Pairing a strand and packing a helix against a Bacteroidales glycosyltransferase

An exposed strand edge beside a largely nonpolar surface poses a double chemical problem: backbone groups need precisely aligned hydrogen-bond partners, while the neighbouring side chains need a complementary shape. The target, a Bacteroidales glycosyltransferase or possibly one domain of it, presents such a site to an 86-residue minibinder. All structures and binding effects described here come from computation, not experiment.

Target sequence: MKIIRASTVPGSLDTFCRGLLKELREQEGYEVVAVSSPGPAMHDIEEREGVRTAAVPMERRMAPLKDFVSLWRLIRVFRSEKPRMVHSITPKAGLLCMMAAWMCRVPVRVHTFTGLVFPTASGLTRRLLILTDRLTCACAT

Starting binder: DPQPGSVYALQLEIVPVEVDGRKTYRLYARLSKAGKPLPESELQEMLDAAQKRIDEAAKKNLEAARIAAHRGADRIVHAFFKAVTQ

The two are predicted to dock like this:
């Protein structure tokens, strides 16, 4: 069985999943692919955890055009890899990965939400963040 | 293997809170309506165990608590995935 673990930037996976992807491989026999933006931590994840990596650039900031390209790239990755589960952390990866996994009919879709950022945002930005968070939840259900 | 057309979804939330003047995190889990592949008591035991580790890490510092919360969430996801694929 193949599992995709995703974050917007590789530092998040490198920090929060340290040792856990190796555990999935060794104890459960799952094939694991780490998906994140390019960065030096991708190499560290690959070496330490013994997993494949796939780089898909994802913007932390609101970047609708780049986000659309990232979504398309994620769809291609998920159709090629055919994972049984996609598990994302961090907001942008959550939005894009849960949408892509939903569109690709990935059977197990998991997202870990990290706090509420909405109280510190205002105006149009807050409304967009609430909308994207609701879309992430809908794709993860 | 999950049944054809079956969808299983899990949402974990890591929420910053303050307890007795100490900043820490709470871990919550919400399962989809598609089923409950884990017994409610087992899920609650895992959440309780994770919360104890988070609170212990918070004694050291807030970042340690955040890492413990993510690791606790991942262990629950591992158990969830095993339950839906067996």
């Amino acid at each position: 069985m193949k599992i995709i673990r995703a974050s917007t930037v590789p530092g998040s996976l490198d920090t929060f999943c340290r040792g856990l992807l190796k555990e999935l491989r060794e104890q459960e026999g799952y094939e694991v692919v780490a998906v994140s933006s390019p960065g030096p931590a991708m190499h560290d994840i690959e070496e330490r955890e013994g997993v494949r990596t796939a780089a898909v650039p994802m913007e932390r900031r609101m970047a609708p055009l780049k986000d659309f390209v990232s979504l398309w790239r994620l769809i291609r990755v998920f159709r090629s890899e055919k994972p049984r589960m996609v598990h994302s952390i961090t907001p942008k990866a959550g939005l894009l990965c849960m949408m892509a996994a939903w569109m690709c009919r990935v059977p197990v879709r998991v997202h870990t939400f990290t706090g509420l950022v909405f109280p510190t945002a205002s105006g149009l930005t807050r409304r967009l963040l609430i909308l994207t968070d609701r879309l992430t939840c809908a794709c993860a259900t | 293997d999950p049944q054809p057309g079956s969808v299983y979804a899990l949402q974990l939330e890591i929420v910053p809170v303050e307890v007795d003047g100490r900043k820490t995190y709470r871990l919550y889990a919400r399962l989809s309506k598609a089923g409950k592949p884990l017994p409610e008591s087992e899920l609650q035991e895992m959440l309780d165990a994770a919360q104890k580790r988070i609170d212990e890490a918070a004694k050291k510092n807030l970042e340690a608590a955040r890492i413990a919360a993510h690791r606790g969430a991942d262990r629950i996801v591992h158990a969830f995935f095993k339950a839906v694929t067996q």

The binder's first strand, from Tyr8 to Ile14, pairs with the target backbone from Pro107 to Gly115. Its second helix runs from target Phe16 and Leu20 across the sheet to target Met1 and Arg84. Each variant is made from the running best, initially the starting binder, and compared with it. Substitutions always refer to the binder.

I14T alters a strand residue that rests against target Thr112 and pairs with the backbone of Phe113 and Gly115. Predicted binding is reduced. Threonine keeps the pairing but loses the packing, and binder Leu10 loses its backbone bond to target Arg109. The smaller, more polar side chain probably anchors the strand less well.

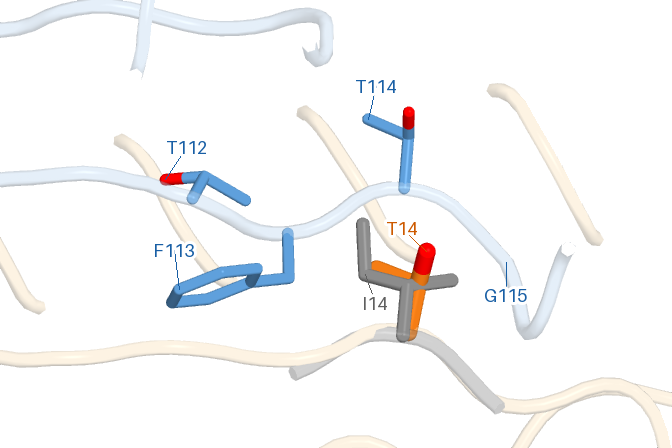
I14T beside target Thr112, Phe113 and Gly115, with the old side chain gray, the new one orange and target residues blue. The close-ups each come from a single predicted structure, whose polar contacts are dashed; only those that persist from model to model count as bonds in the text.

In V7I+Y8L+H70Q, the original valine grazes target Pro107 and Arg109, the tyrosine pairs with their backbone, and the histidine lies against target Phe16. The variant is far inferior by the score. Gln70 still meets target Phe16, but Ile7 makes only glancing contact, Leu8 disengages, and binder Ala9 and Leu10 lose contacts. The strand appears to fray, although no single substitution can be blamed.

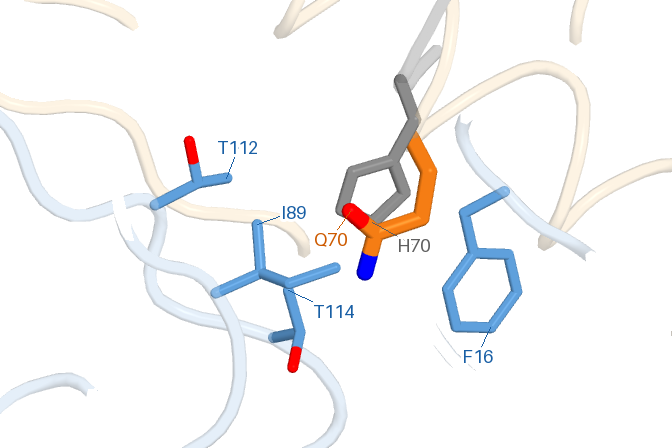
H70Q with target Phe16, Ile89, Thr112 and Thr114.

I14A+A73L+F81N changes the strand isoleucine on target Thr112, a helix alanine just within reach of that threonine, and a helix phenylalanine surrounded by target Met1, Ile3, Tyr30, Arg84, Met85 and Val108. The combination is predicted to impair binding severely. No reliable bound arrangement emerges, so the loss of large nonpolar side chains is only a plausible explanation.

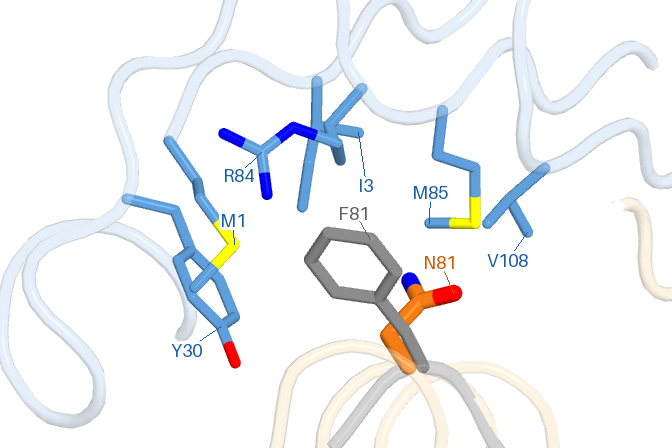
F81N, overlaid on the earlier design's pose, among target Ile3, Tyr30, Met85 and Val108.

A73E changes only the alanine that skims target Thr112. It is expected to reduce affinity greatly. Glutamate hydrogen-bonds to target His87 and Thr112, yet binder Ile67 leaves target Thr15 and Phe16. Fitting a larger group beneath the helix, and stripping water from its charge, probably costs more than the new bonds repay.

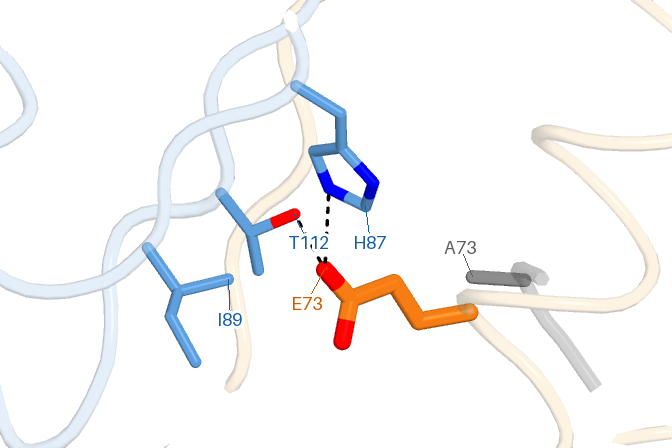
A73E with target His87, Ile89 and Thr112.

Near the end of the helix, T85N replaces a threonine that contacts target Met1. Predicted binding is improved, and this variant becomes the running best. Asparagine retains that contact and adds a hydrogen bond to target Arg84. The bond likely helps because a polar group at the rim can remain partly hydrated.

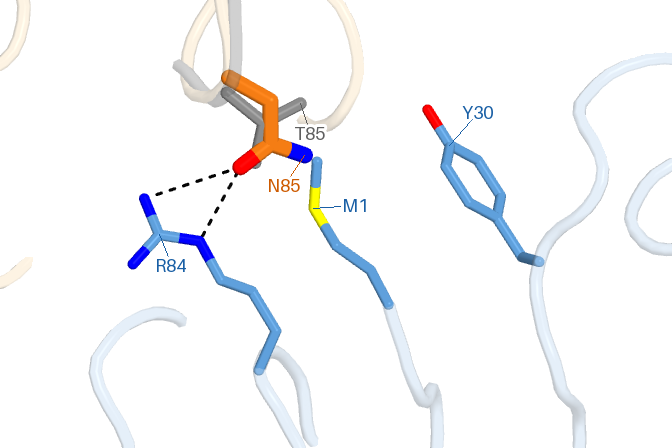
T85N near target Met1, Tyr30 and Arg84.

S32G+D74M+V77S replaces a loop serine close to target Thr141, an aspartate that forms a salt bridge with target Arg5 and touches Leu20, and a valine seated on target Met85, His87 and Val110. The result is inferior by the score. Gly32 makes no lasting contact, Met74 lies against target Phe16, Cys17 and Leu20, and Ser77 hydrogen-bonds to target Arg5 and His87. These gains apparently fail to offset the lost salt bridge and valine packing.

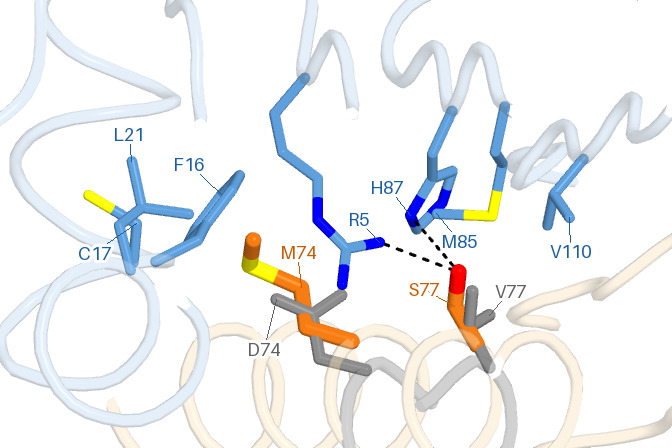
D74M+V77S with target Arg5, Phe16, Met85, His87 and Val110.

F81M exchanges the ring lodged among target Ile3, Tyr30, Met85 and their neighbours for a flexible chain. It is predicted to impair binding. Methionine preserves most contacts but misses target Ile3, and a salt bridge present in the running best, from binder Arg75 to target Glu23, disappears. The broad, rigid ring probably fills this hollow better.

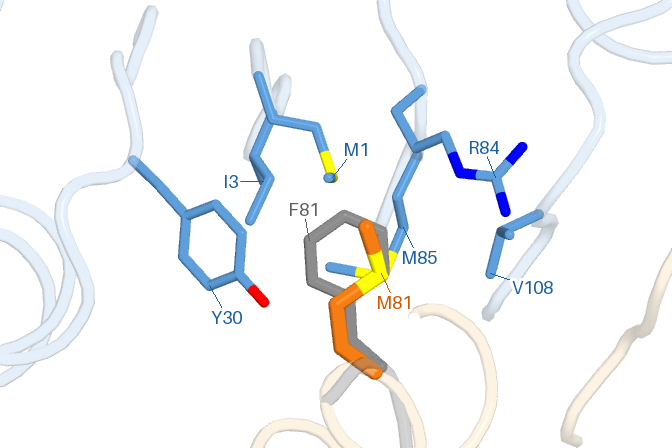
F81M among target Met1, Ile3, Tyr30, Arg84, Met85 and Val108.

V7A+L10R+A73D alters the valine near target Pro107, the alanine near target Thr112, and a strand leucine that covers target Val110 while pairing with Arg109 and His111. Predicted binding is sharply reduced, and the binder cannot be placed with confidence. Burying new charges is a likely cause, though their effects are not separated.

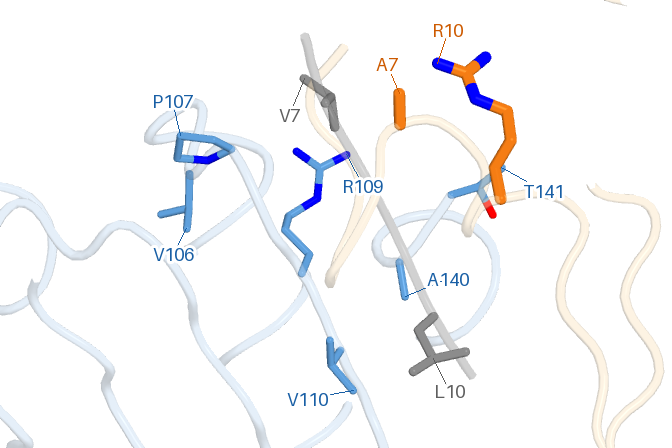
V7A+L10R, overlaid on the earlier design's pose, near target Pro107, Arg109 and Val110.

S32G+A73Q+V77A changes residues lightly touching target Thr141 and Thr112, along with the valine on target Met85, His87 and Val110. This set is expected to reduce affinity. Gln73 hydrogen-bonds to target His87 and Thr112, Ala77 scarcely reaches the sheet, and the helix loses contacts with target Thr15, Leu20 and Glu23. Adding bulk on one turn while removing it from the next may seat the helix poorly.

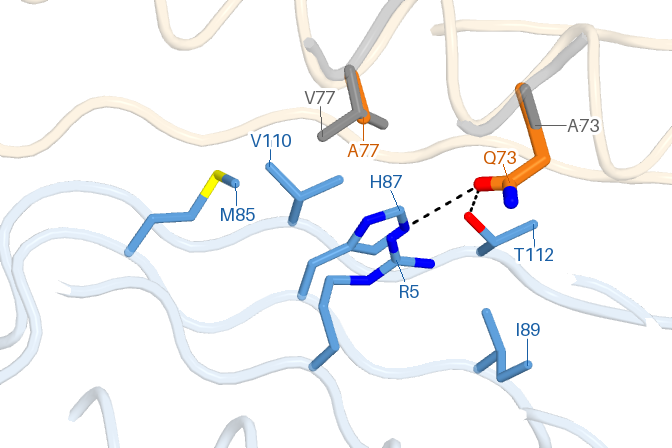
A73Q+V77A with target Met85, His87, Val110 and Thr112.

In V7Y+A9Q+I67Y, the outgoing valine is near target Pro107 and Arg109, the alanine meets target Ala140 and Thr141, and the isoleucine covers target Thr15 and Phe16. Predicted binding is essentially unchanged, and the variant is not retained. Tyr7 spreads over target Arg105, Val106, Pro107 and Arg109, while Tyr67 keeps target Phe16 and bonds to the Arg18 backbone. Gln9 gives up the alanine's packing, so gains and losses may cancel.

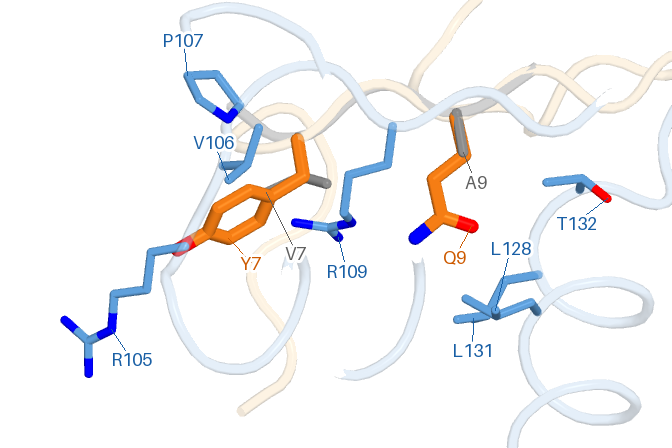
V7Y+A9Q near target Arg105, Pro107 and Arg109, with the old binder overlaid on the new pose.

V7P puts proline in place of the same loop valine beside target Pro107 and Arg109. The variant is comparable by the score, and the running best stands. Proline has no persistent contact, and binder Tyr8 loses its backbone pairing, suggesting that these outermost bonds are dispensable.

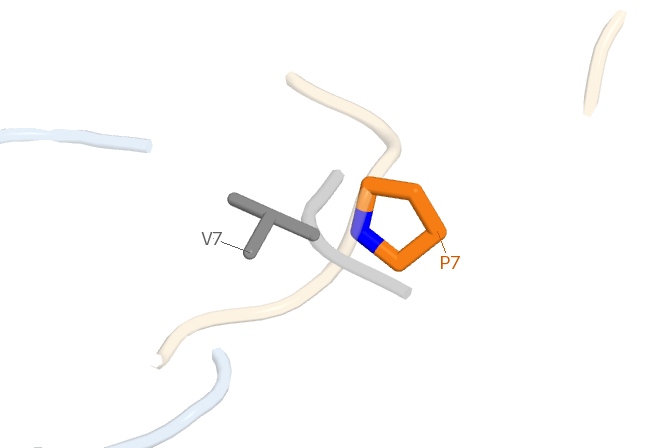
V7P, with the old binder overlaid on the new pose and no target residue near enough to draw.

A9I+Y25L+D74P changes the alanine on target Ala140 and Thr141, a second-strand tyrosine without stable target contact, and the aspartate paired with target Arg5. A large loss of affinity is predicted, with no dependable model of the complex. Proline lacks both the charge and the backbone amide hydrogen and may distort the helix, but the other substitutions could contribute.

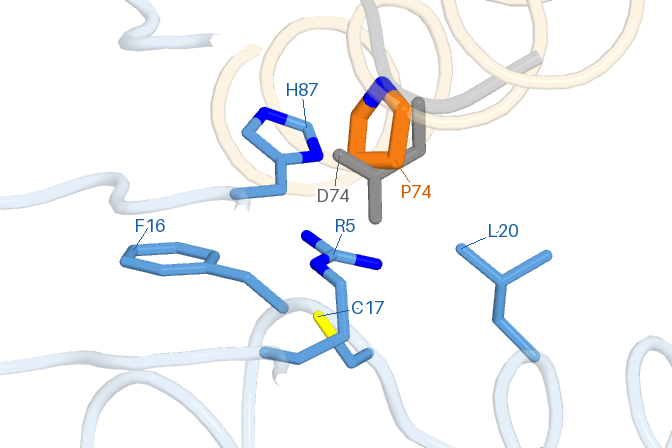
D74P with target Arg5, Phe16, Cys17, Leu20 and His87.

R75H replaces the helix arginine that forms a salt bridge with target Glu23. Predicted binding is about the same, so arginine stays. Histidine only brushes target Leu20 and Glu23, which implies that the bridge contributes little.

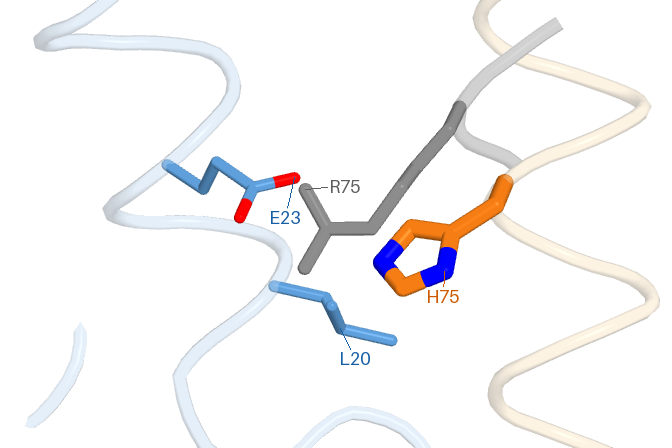
R75H beside target Leu20 and Glu23.

D74N neutralizes the aspartate that engages target Arg5 and Leu20. No appreciable change in affinity is expected, and the substitution is not carried forward. Asparagine still touches target Leu20 and hydrogen-bonds to Arg5 and the Phe16 backbone. A neutral polar group of similar size seems able to stand in for the charge.

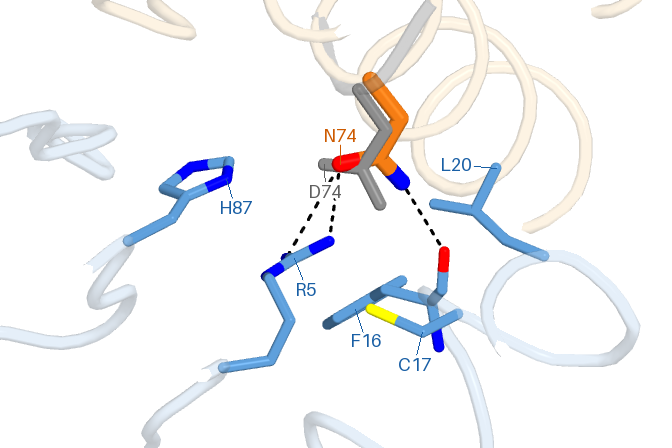
D74N with target Arg5, Phe16 and Leu20.

A73S+D74E+V84L enlarges the alanine near target Thr112, the aspartate on target Arg5, and a valine at the fringe of target Arg84 and Val108. The variant is markedly inferior by the score. Ser73 bonds to target Thr112, Glu74 keeps the salt bridge and Leu84 contacts target Val108, but binder Leu10 loses its pairing with target Arg109 and His111. A bulkier helix face may prevent helix and strand from seating together.

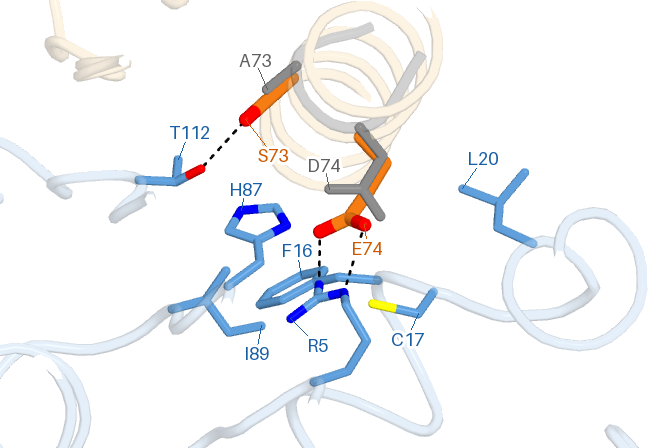
A73S+D74E with target Arg5, Cys17, Leu20 and Thr112.

G5D+Q11L+E13H replaces a loop glycine with no regular target partner and strand residues lying on target Phe113, of which the glutamine also touches target Cys137 and bonds to its backbone. The combination is predicted to improve binding and joins T85N in the running best. Leu11 keeps the packing without the hydrogen bond, His13 stays on target Phe113, Asp5 remains free, and binder Val7 settles against target Arg109. Leucine may suit this nonpolar patch better, but the contacts do not establish which substitution helps.

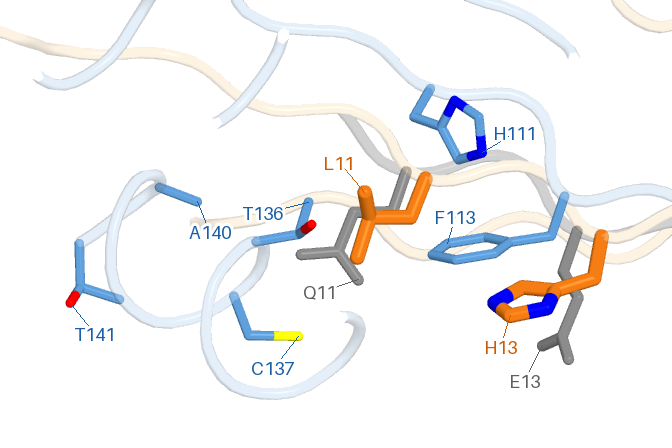
Q11L+E13H with target His111, Phe113, Cys137 and Ala140.

Y8D changes the tyrosine whose backbone pairs with target Pro107 and Arg109. Predicted binding is reduced. The binder shifts, leaving Asp8 in faint contact with target Thr141, and binder Leu10 loses its bond to target Arg109 and its packing on Val110. As in the variant containing Y8L, the disruption reaches further along the strand than with V7P, which may explain the penalty.

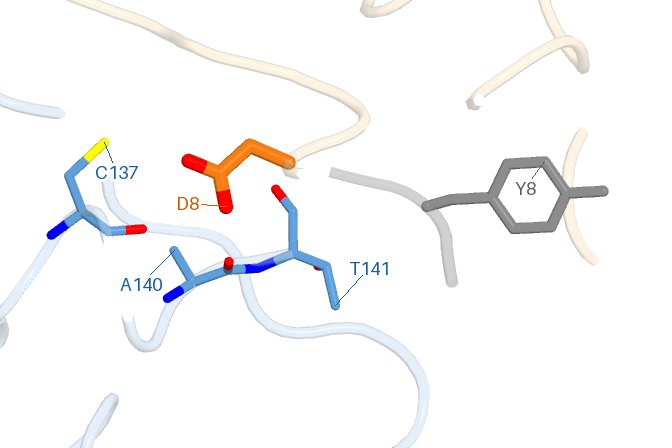
Y8D near target Cys137, Ala140 and Thr141, with the old binder overlaid on the new pose.

Q3F+R66Q+F81Q alters a loop glutamine near target Arg105, the arginine on target Phe16, and the phenylalanine in the hollow by target Ile3 and Tyr30. It is expected to reduce affinity. Phe3 finds no stable partner, and Gln66 stays on target Phe16, although binder Ile67 leaves it. Gln81 touches target Met1, Met85 and Val108 but loses Ile3, Tyr30 and Arg84. Given the F81M result, removing the ring probably contributes.

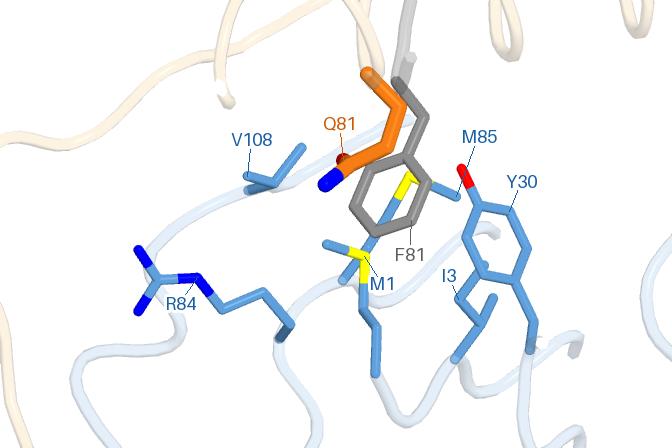
F81Q among target Met1, Ile3, Tyr30, Arg84, Met85 and Val108.

L12F enlarges a leucine that rests on target Thr112 and pairs with His111 and Phe113. Predicted binding is effectively unchanged, and leucine is kept. Phenylalanine preserves these contacts and reaches target Val110, while binder Pro16 leaves target Gly115, perhaps an even exchange.

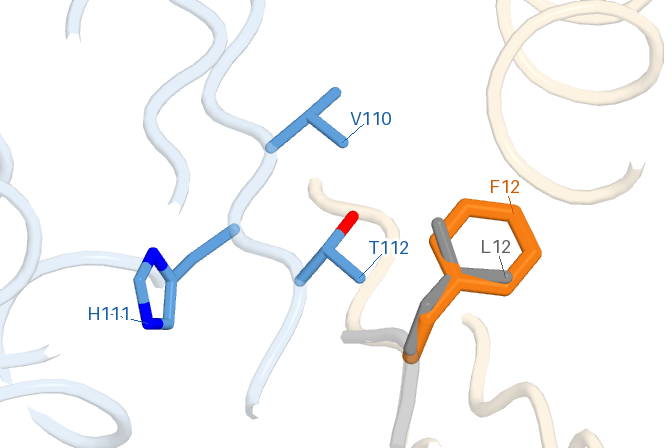
L12F with target Val110, His111 and Thr112.

The best design overall carries G5D+Q11L+E13H+T85N. It is far superior to the starting binder by the score, and its interface is predicted with confidence.

Final binder: DPQPDSVYALLLHIVPVEVDGRKTYRLYARLSKAGKPLPESELQEMLDAAQKRIDEAAKKNLEAARIAAHRGADRIVHAFFKAVNQ

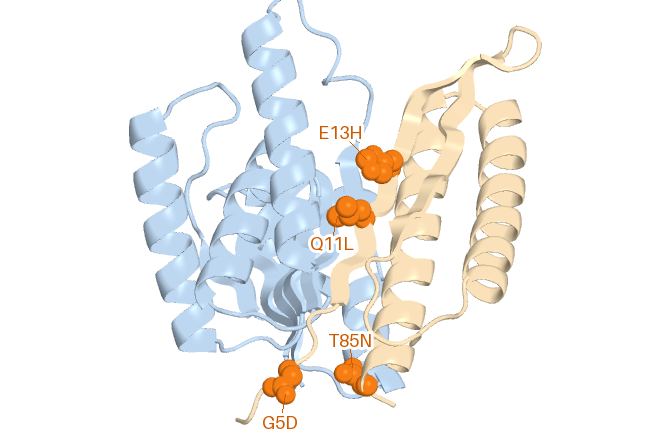
The final complex, with the target pale blue, the binder pale orange and side chains that differ from the start as orange spheres.

The predictions favor a binder strand that stays paired with the target through Leu10, Leu12 and Ile14, with nonpolar side chains over target Val110 and Thr112. Position 12 accepts leucine or phenylalanine, and tyrosine at position 8 appears to help keep the strand seated. On the strand's other face, Leu11 and His13 are favored against target Phe113, though only as part of a set with Asp5.

On the binder helix, the predictions favor phenylalanine at 81 for the hollow around target Ile3, Tyr30 and Met85, alanine at 73, and probably a nonpolar residue such as valine at 77. Position 74 suits a short polar partner for target Arg5, either aspartate or asparagine, and asparagine at 85 adds a bond to target Arg84 at the rim. Binder positions 7 and 75 are comparatively tolerant. The changes to avoid are added bulk or new charge beneath the helix, proline within it, smaller or polar replacements for the nonpolar anchors, and extra contacts that come at the expense of the central strand pairing.